The target is a protein from the common bean, Phaseolus vulgaris, with a helical domain of the bifunctional inhibitor/plant lipid transfer protein/seed storage family. The site considered here combines proline-bearing helical segments with neighboring loops, and presents nonpolar patches, exposed backbone and a few charged side chains.

Target sequence: MVWPTRLSEGQMPASCDEYNPLFSPCVPYLVNPDFGIPSPRCCAGAAQVFGKANNPAAIQKLCTCLVVTMPSLSFKPQKLTQLSAACKIKLLFPIDKCIKA

The binder is an antibody Fv with this starting sequence: VH: EVQLVQSGAEVKKPGESLKISCKGSGYTFTDYEMHWVRQAPGQRLEWMGSISTYTGTPAYNQKFKDRFVFSLDTSVSTAYLQISSLKAEDTAVYYCARADSSDLDYWGQGTTVTVSS VL: DIQMTQSPSSVSASVGDRVTITCSASQGVGNYVNWYQQKPGKAPKLLIYHASDLESGVPSRFSGSGSGTDFTLTISSLQPEDFATYYCQYALTYPYTFGGGTKLEIK

Modelled complex:
């Protein structure tokens, strides 16, 4: 298992394996303030990731994975909270509470 | 079939301006960022920046913040690169490329710009 | 800004050879490295994204590997149509940057 190096910003840790390949296309959108909207590949992956967060335990796992990656990323948290709307994904939980907790 | 078709070659004198067009077809234009890449003769590819085809917001490589302007006309699925106050060192091939995530998966054919006295 | 250093700058090889091109990042970049092929007078063509993922329609003799700072593009059995210049690209945070290129010449 290869974890991101010191400048491996933009990748989720390998401990979040079910999310990593699905969410990875979204990272360029999340880390670049001027990247306007998520790509179709990002939105498809995000829909699957957020769809998995359909019960309290799954939501907690996703929140934990997001919180673990945030200190290593220099990105605007607003882009993460806006991602579901930009991709037209119905979110069953308040993702902003994950990243603010 | 995804295609990006650019406007034709330009021969210009220093101090003039030009505007390169890049028309996308075969896909939903506003779903993908448009990027601009320059290649001077015999040199490496050089990333100039991008523009959101949805918001119209450009992001420039710092090297290209002056004299280079990205714009769009989404009603005709076209991105533009405008270069003002042309210099001899602007002689290059200019490419548009769309991005899916961060990878430039389809490229225009390139527009050759020659700036000489 | 992230600098991408490619080597060798050129390589001469025969049809059927295995060819390896390397690219080193000035800092760790995870797997956010793309590879492009450019033939003379043509636009670049995406071969590999995310360091190792093969773009649709690209022959399986092309492969990419690496993470962190050191990346390779491998052509397992060189074909006549593989004569081109190859570029790596850092593609996570702006600005994106390209390597200097490797010109592959067929003997």
């Amino acid at each position: 298992m290869v974890w991101p190096t010191r400048l491996s910003e933009g990748q989720m840790p390998a401990s979040c394996d079910e999310y990593n390949p699905l969410f990875s296309p979204c990272v360029p959108y999340l880390v670049n303030p001027d990247f306007g909207i998520p790509s179709p590949r990002c939105c498809a992956g995000a829909a699957q990731v957020f769809g998995k967060a359909n019960n309290p335990a799954a939501i907690q796992k996703l929140c934990t994975c997001l919180v673990v990656t945030m200190p290593s990323l220099s990105f605007k948290p607003q882009k993460l909270t806006q991602l579901s709307a930009a991709c037209k994904i119905k979110l069953l939980f308040p993702i902003d509470k994950c990243i603010k907790a | 079939e995804v295609q990006l078709v650019q406007s034709g070659a330009e021969v210009k004198k220093p101090g003039e301006s030009l505007k390169i067009s890049c028309k996308g077809s075969g896909y939903t234009f506003t779903d993908y960022e448009m990027h601009w890449v320059r290649q001077a003769p015999g040199q490496r590819l050089e990333w100039m920046g991008s523009i959101s085809t949805y918001t119209g917001t450009p992001a420039y490589n710092q090297k290209f913040k002056d004299r280079f302007v990205f714009s769009l006309d989404t009603s005709v699925s076209t991105a533009y690169l405008q270069i003002s106050s042309l210099k001899a060192e602007d002689t290059a091939v200019y490419y548009c490329a769309r991005a899916d995530s961060s990878d430039l998966d389809y490229w225009g054919q390139g527009t050759t710009v020659t700036v000489s006295s | 800004d992230i600098q991408m250093t490619q080597s060798p700058s050129s390589v001469s090889a025969s049809v059927g050879d295995r060819v390896t091109i390397t690219c080193s990042a000035s800092q760790g970049v995870g797997n956010y490295v793309n590879w492009y092929q450019q033939k003379p007078g043509k636009a670049p063509k995406l071969l590999i994204y995310h360091a190792s993922d093969l773009e649709s329609g690209v022959p399986s003799r092309f492969s990419g590997s690496g993470s962190g700072t050191d990346f390779t593009l491998t052509i397992s059995s060189l074909q006549p149509e593989d004569f081109a210049t190859y570029y790596c690209q850092y593609a996570l945070t702006y600005p994106y940057t390209f390597g200097g290129g490797t010109k592959l010449e067929i003997k």

Numbering is sequential along each chain and follows no antibody scheme. All structures and effects on binding come from computation, not measurement.

In the starting model, the third heavy-chain loop meets target Pro25, Pro28, Ser39 and Arg41, while the other heavy loops lie along the target from Asp34 to Pro40. Light-chain loops cover the area around target Val27, Val31 and Asn32. Each candidate is made from, and compared with, the parent sequence, meaning the best design so far.

## Candidate 1

Heavy Tyr32→Met/light Tyr49→Gln replaces rings that rest against target Pro40 and Arg41, respectively. The candidate is a poorer predicted binder, and its placement on the target is uncertain. Flexible side chains may cover proline and arginine less well than flat aromatic faces do, though either replacement could be responsible.

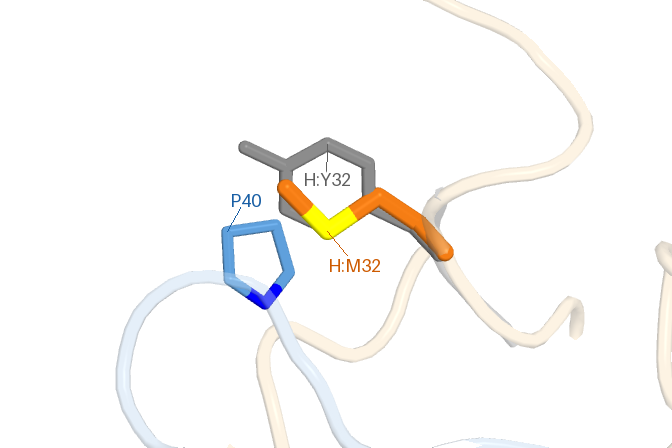
Heavy Tyr32→Met is overlaid on the parent pose beside target Pro40, with the old side chain gray, the new one orange and the target blue. Here and below, any dashes link polar atoms that lie close in one sampled model; the discussion ignores those that don't recur across predictions.

## Candidate 2

In heavy Tyr54→Gly/Thr57→Lys, the outgoing tyrosine lies against target Ile37, and the threonine has no lasting contact. Predicted binding is improved, and this becomes the parent sequence.

Heavy Lys57 forms a salt bridge with target Asp34. Heavy Gly54 only grazes target Ile37, but heavy Glu33 now packs there, and light Tyr94 reaches target Asp34. The charge pair and a closer fit around the target loop are both plausible contributors.

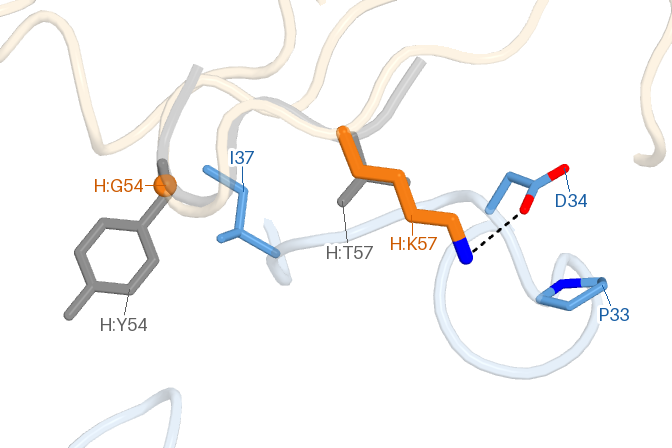
Heavy Tyr54→Gly/Thr57→Lys is shown with target Pro33, Asp34 and Ile37.

## Candidate 3

Heavy Asp31→Phe/Asp100→Tyr exchanges two acids for aromatics. Heavy Asp31 touches target Pro40, while heavy Asp100 hydrogen-bonds to target Ser39 and Arg41 and pairs with the arginine's charge. The change is predicted to destabilize the complex greatly, and no reliable pose emerges. Loss of the polar network around heavy Asp100 is the likeliest cause, since tyrosine cannot supply its negative charge.

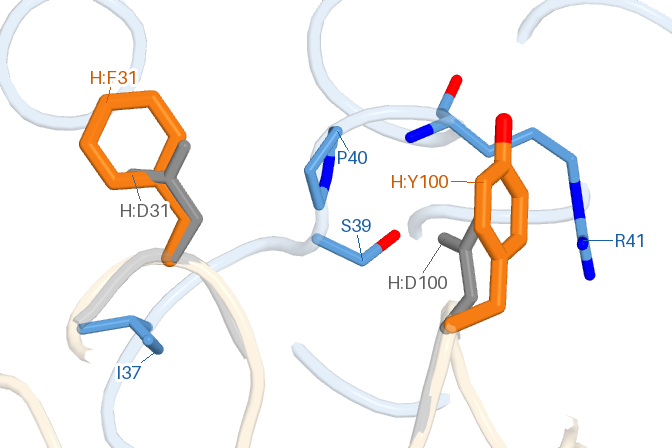
Heavy Asp31→Phe/Asp100→Tyr is overlaid on the parent pose near target Ile37, Ser39, Pro40 and Arg41.

## Candidate 4

Heavy Gly54→Tyr/Ser101→Leu restores a ring where glycine skims target Ile37, and enlarges a serine that nestles against target Pro25. That serine hydrogen-bonds to the proline's backbone and, through its own backbone, to target Ser39. The candidate comes out far behind in the prediction, without a dependable pose. Because the starting complex accommodates heavy Tyr54, suspicion falls mainly on the leucine, which is bulkier than serine and has no hydroxyl.

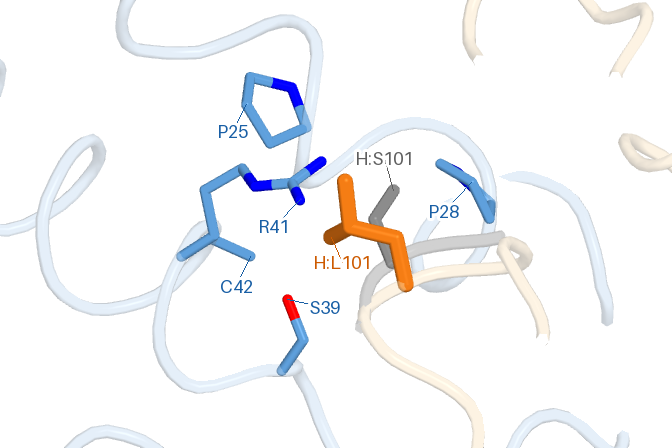
Heavy Ser101→Leu appears among target Pro25, Pro28, Ser39 and Arg41.

## Candidate 5

Light Tyr32→Lys/Tyr94→Glu puts charges in place of rings. Light Tyr32 covers target Val27 and Pro28 and hydrogen-bonds to the backbone of Ser24; light Tyr94 lies along target Asn32, Asp34 and Phe35. Predicted binding is sharply reduced, and the model settles on no clear arrangement. Charged groups are costly to remove from water and probably substitute poorly for this aromatic packing.

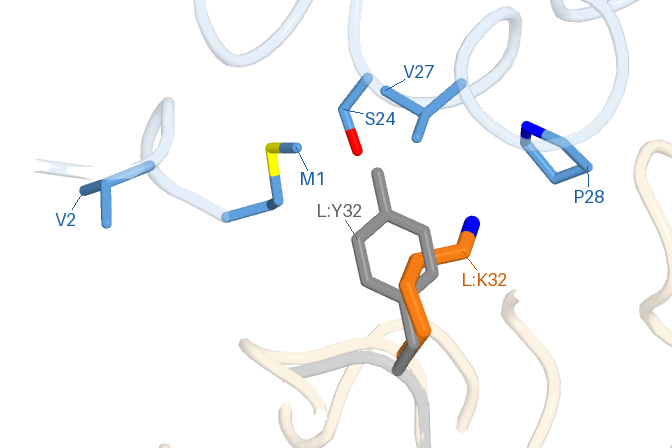
Light Tyr32→Lys is drawn with target Ser24, Val27 and Pro28.

## Candidate 6

Heavy Asp31→His/Glu33→His alters the aspartate beside target Pro40 and a glutamate that touches target Phe35 and Ile37 and hydrogen-bonds to the Gly36 backbone. Together the replacements are expected to hurt.

Heavy His33 bonds to the backbone of target Phe35 and Ile37, but heavy His31 makes only glancing contact. Heavy Asp100 loses its backbone bond to target Arg41, and heavy Ala59 and light Tyr94 leave target Asp34. The local gains seem to come at the expense of the wider fit.

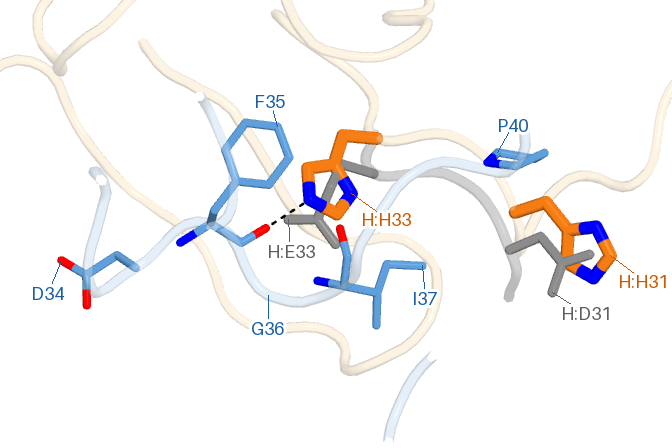
Heavy Asp31→His/Glu33→His is shown along target Asp34 to Ile37 and Pro40.

## Candidate 7

Heavy Glu33→Phe/Ser101→Ile removes side chains that hydrogen-bond to the target backbone at Gly36 and Pro25, respectively. This is a much poorer predicted binder, with no trustworthy pose. The larger nonpolar groups may crowd the site while leaving backbone groups without partners.

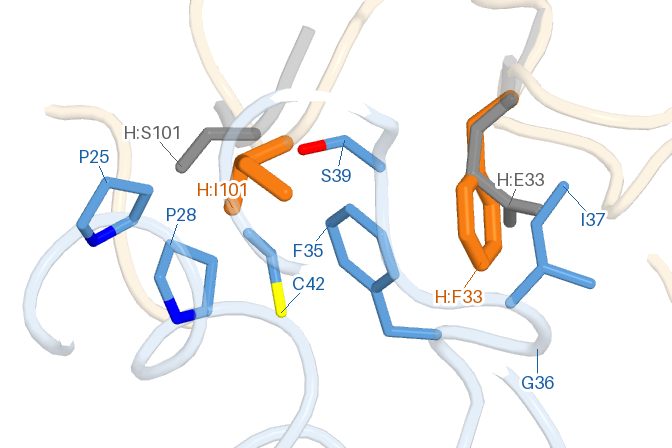
Heavy Glu33→Phe/Ser101→Ile is superimposed on the parent pose near target Pro25, Phe35, Gly36 and Ser39.

## Candidate 8

Heavy Asp31→Glu/Ser101→Tyr lengthens the acid next to target Pro40 and replaces the serine bonded to target Pro25 and Ser39. The pair is expected to hurt considerably, and its contacts cannot be assigned with confidence. Tyrosine retains a hydroxyl, but presumably holds it too far out to reproduce the serine's bond.

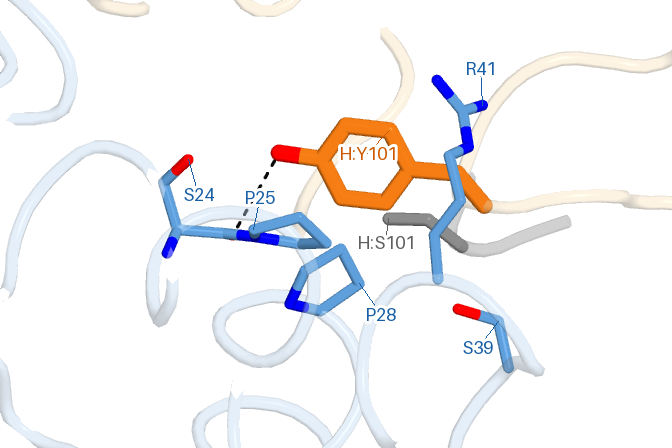
Heavy Ser101→Tyr appears with target Ser24, Pro25, Pro28, Ser39 and Arg41.

## Candidate 9

Heavy Tyr32→Ile/Ser101→Val places branched side chains where the ring meets target Pro40 and the serine meets target Pro25 and Ser39. The candidate comes out behind in the prediction.

The binder adopts a different pose, with heavy Val101 against target Pro4, Thr5, Ser24, Val27 and Pro28, and heavy Ile32 just brushing target Arg41. The shift suggests that the original arrangement does not readily accept this pair.

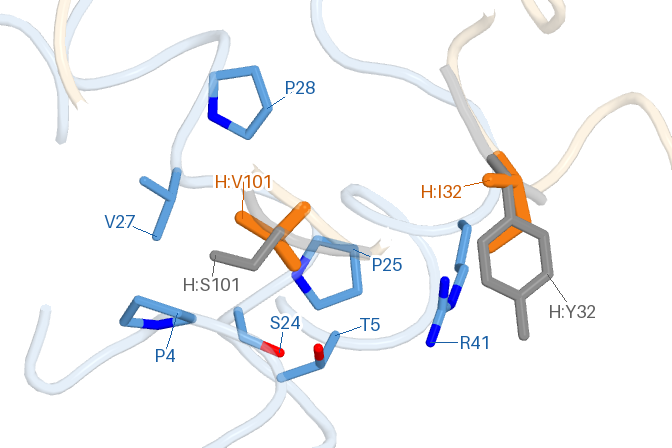
Heavy Tyr32→Ile/Ser101→Val is shown with the parent laid onto the new pose, near target Pro4, Thr5, Val27, Pro28 and Arg41.

## Candidate 10

Heavy Glu33→Tyr/light Tyr32→Met changes the glutamate lying along target Phe35 to Ile37 and the ring that contacts target Ser24, Val27 and Pro28. Predicted binding is reduced.

Heavy Tyr33 bonds to the backbone of target Asp34 and Gly36. Light Met32 keeps the nonpolar contacts but lacks the bond to target Ser24. Light Leu92 also slips off target Val27 and Pro28, and heavy Asp100 loses its backbone bond to target Arg41. These losses may outweigh what the new tyrosine adds.

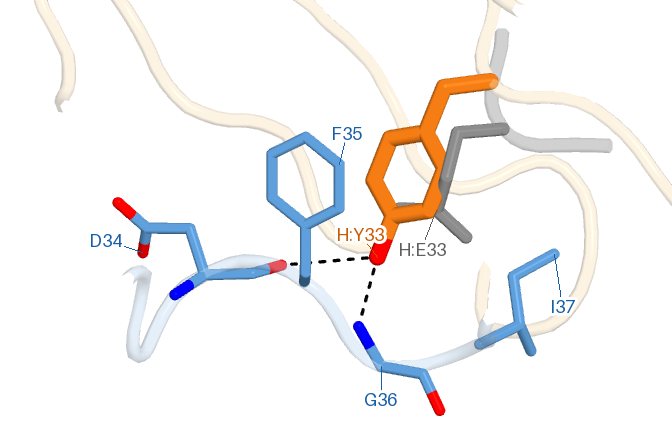
Heavy Glu33→Tyr is drawn beside target Asp34, Phe35, Gly36 and Ile37.

## Candidate 11

In heavy Ser52→Asn/Ser101→Ala, the first serine lightly touches target Gly36 and Ile37, and the second bonds to target Pro25 and Ser39. The combination is predicted to destabilize the complex.

Heavy Asn52 gains a bond to the backbone of target Gly36. Heavy Ala101 preserves the serine's packing and main-chain bond but loses the hydrogen bond to target Pro25, and light Tyr32 loses its bond to target Ser24. Since alanine is unlikely to crowd the site, the serine hydroxyl itself may matter, although the asparagine could share the blame.

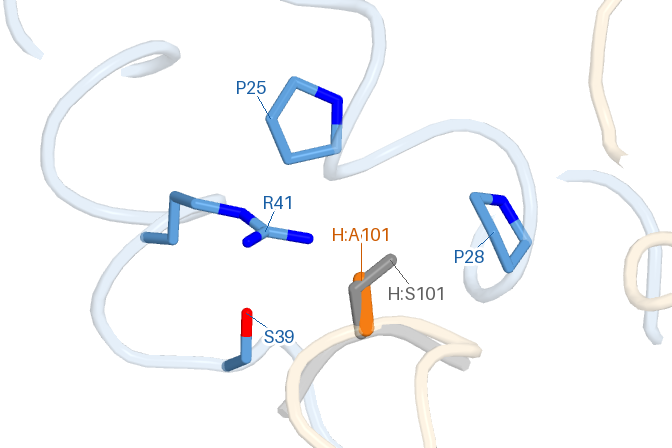
Heavy Ser101→Ala is shown with target Pro25, Pro28, Ser39 and Arg41.

## Candidate 12

Heavy Tyr32→Glu/Ser101→Thr trades the ring on target Pro40 for an acid and adds a methyl group to the serine at target Pro25. Predicted binding is greatly reduced, and no convincing pose is found. Even a methyl may be too much here, but placing a charge against the proline is an equally reasonable explanation.

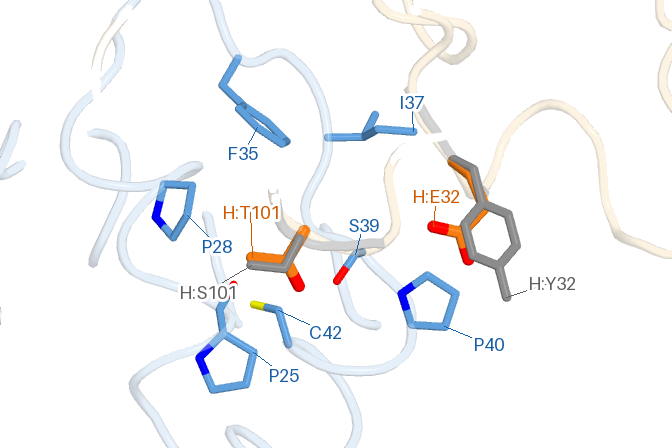
Heavy Tyr32→Glu/Ser101→Thr is overlaid on the parent pose near target Pro25, Pro28, Ser39 and Pro40.

## Candidate 13

Heavy Ser52→Lys/light Tyr49→Phe enlarges the serine bordering target Gly36 and Ile37 and removes the hydroxyl from the ring against target Arg41. The candidate is a far poorer predicted binder. With its pose unresolved, no contacts explain the result; a long, charged lysine may simply fit badly beside this uncharged stretch of loop.

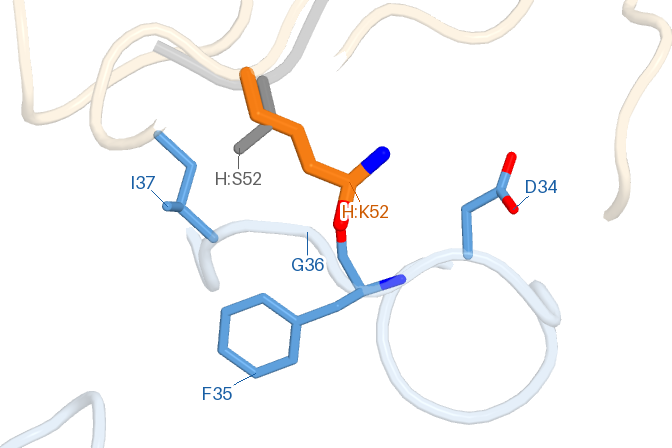
Heavy Ser52→Lys appears beside target Asp34, Phe35, Gly36 and Ile37.

## Candidate 14

Heavy Pro58→Thr/light Thr93→Arg replaces a proline with no persistent target contact and a threonine that, in the parent sequence, only brushes target Val31 and Asn32. The pair is predicted to stabilize the complex, and both replacements are carried forward.

Light Arg93 forms a salt bridge with target Glu9, packs against target Val31 and Leu73, and hydrogen-bonds to that leucine's backbone. Heavy Thr58 scarcely reaches target Asp34, though heavy Lys57 now packs there. The arginine's long stem and charged tip appear well suited to this mixed surface, but its contribution is not isolated.

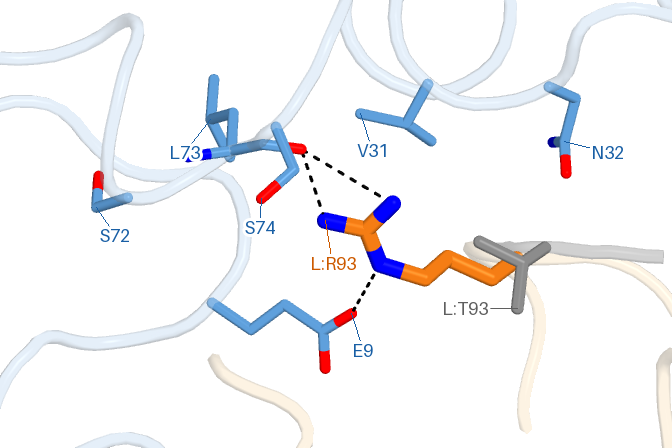
Light Thr93→Arg is shown with target Glu9, Val31, Asn32 and Leu73.

## Candidate 15

Heavy Glu33→Ala/light Asn31→His shortens a glutamate that now contacts only target Phe35 and replaces an asparagine with no stable partner on the target. The candidate comes out ahead in the prediction and becomes the parent sequence.

Heavy Ala33 makes no sustained contact, light His31 merely skims target Gln11 and Ser24, and heavy Ala59 leaves target Asp34. The contacts do not explain the gain. One possibility is relief from partly burying an acid near the negative charge of target Asp34.

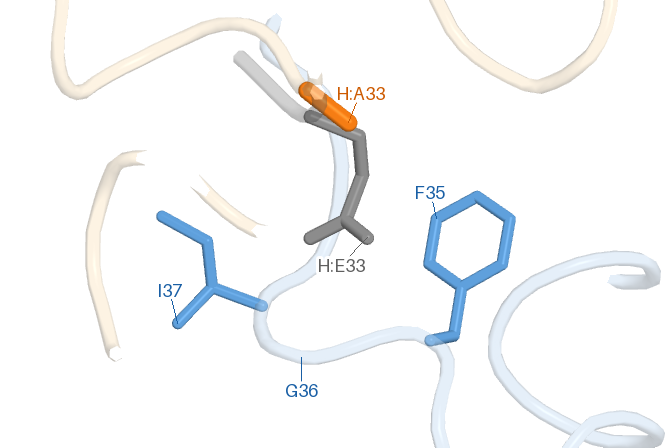
Heavy Glu33→Ala is drawn with target Phe35, Gly36 and Ile37.

## Candidate 16

Heavy Asp31→Tyr/light Arg93→Asn changes the aspartate on target Pro40 and the arginine that engages target Glu9, Val31 and Leu73 while sitting near the like charge of target Arg6. The change is expected to hurt, so the parent sequence stands.

Light Asn93 touches target Val31 and bonds to its backbone, but the links to target Glu9 and Leu73 are gone. Heavy Tyr31 only grazes target Ile37 to Pro40. The arginine's contacts probably outweigh the nearby repulsion, although looser packing at heavy position 31 may also count.

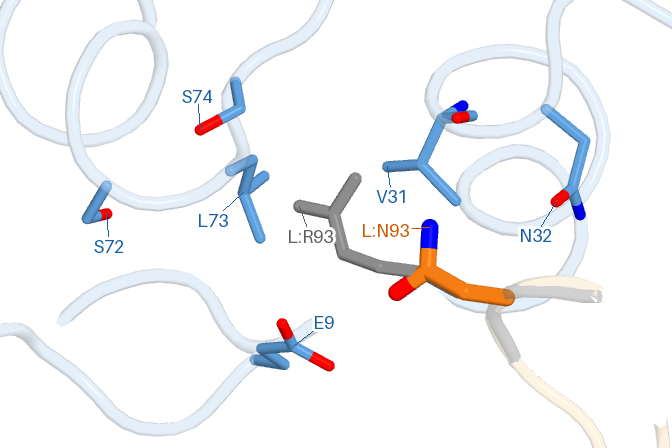
Light Arg93→Asn appears with target Glu9, Val31, Asn32 and Leu73.

## What the target asks of a binder

The best design is candidate 15, a far better predicted binder than the start, with a confidently modelled interface. It carries heavy Glu33→Ala/Tyr54→Gly/Thr57→Lys/Pro58→Thr and light Asn31→His/Thr93→Arg.

Final sequence: VH: EVQLVQSGAEVKKPGESLKISCKGSGYTFTDYAMHWVRQAPGQRLEWMGSISTGTGKTAYNQKFKDRFVFSLDTSVSTAYLQISSLKAEDTAVYYCARADSSDLDYWGQGTTVTVSS VL: DIQMTQSPSSVSASVGDRVTITCSASQGVGHYVNWYQQKPGKAPKLLIYHASDLESGVPSRFSGSGSGTDFTLTISSLQPEDFATYYCQYALRYPYTFGGGTKLEIK

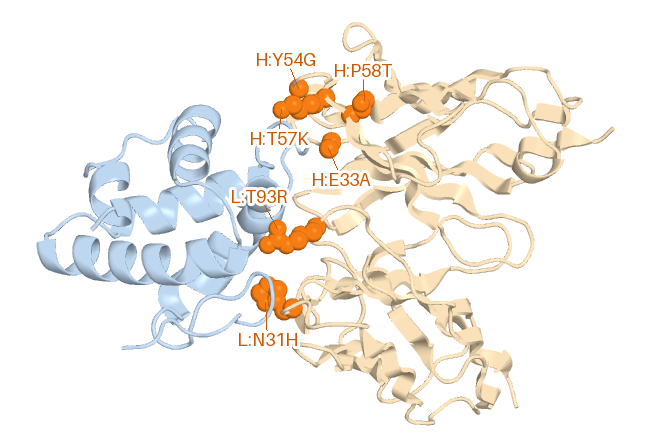
The whole final complex is shown with the target pale blue, the binder pale orange and the side chains that differ from the start as orange spheres.

Because the replacements come in pairs, preferences at single positions remain inferences. At the center, the predictions favor acidic heavy Asp100 and Asp103 around target Arg41, and a small hydrogen-bond donor, heavy Ser101, against target Pro25. Around these they favor tyrosines: heavy Tyr32 on target Pro40, light Tyr49 on target Arg41, light Tyr94 on target Asn32 and Phe35, and light Tyr32, alongside light Leu92, on target Val27 and Pro28.

At the edges, the predictions favor long, positive side chains near target acids. Light Arg93 pairs with target Glu9, while heavy Lys57, in the final model, packs against target Asp34 and bonds to the backbone of target Pro33. Small residues at heavy positions 33 and 54 appear to suit the target loop from Phe35 to Ile37.

The predictions disfavor candidates that replace heavy Ser101 or Asp100, alter those four tyrosines, put a ring at heavy position 33, or enlarge heavy Asp31 or Ser52. They also suggest that an added hydrogen bond is of little value when established contacts loosen elsewhere.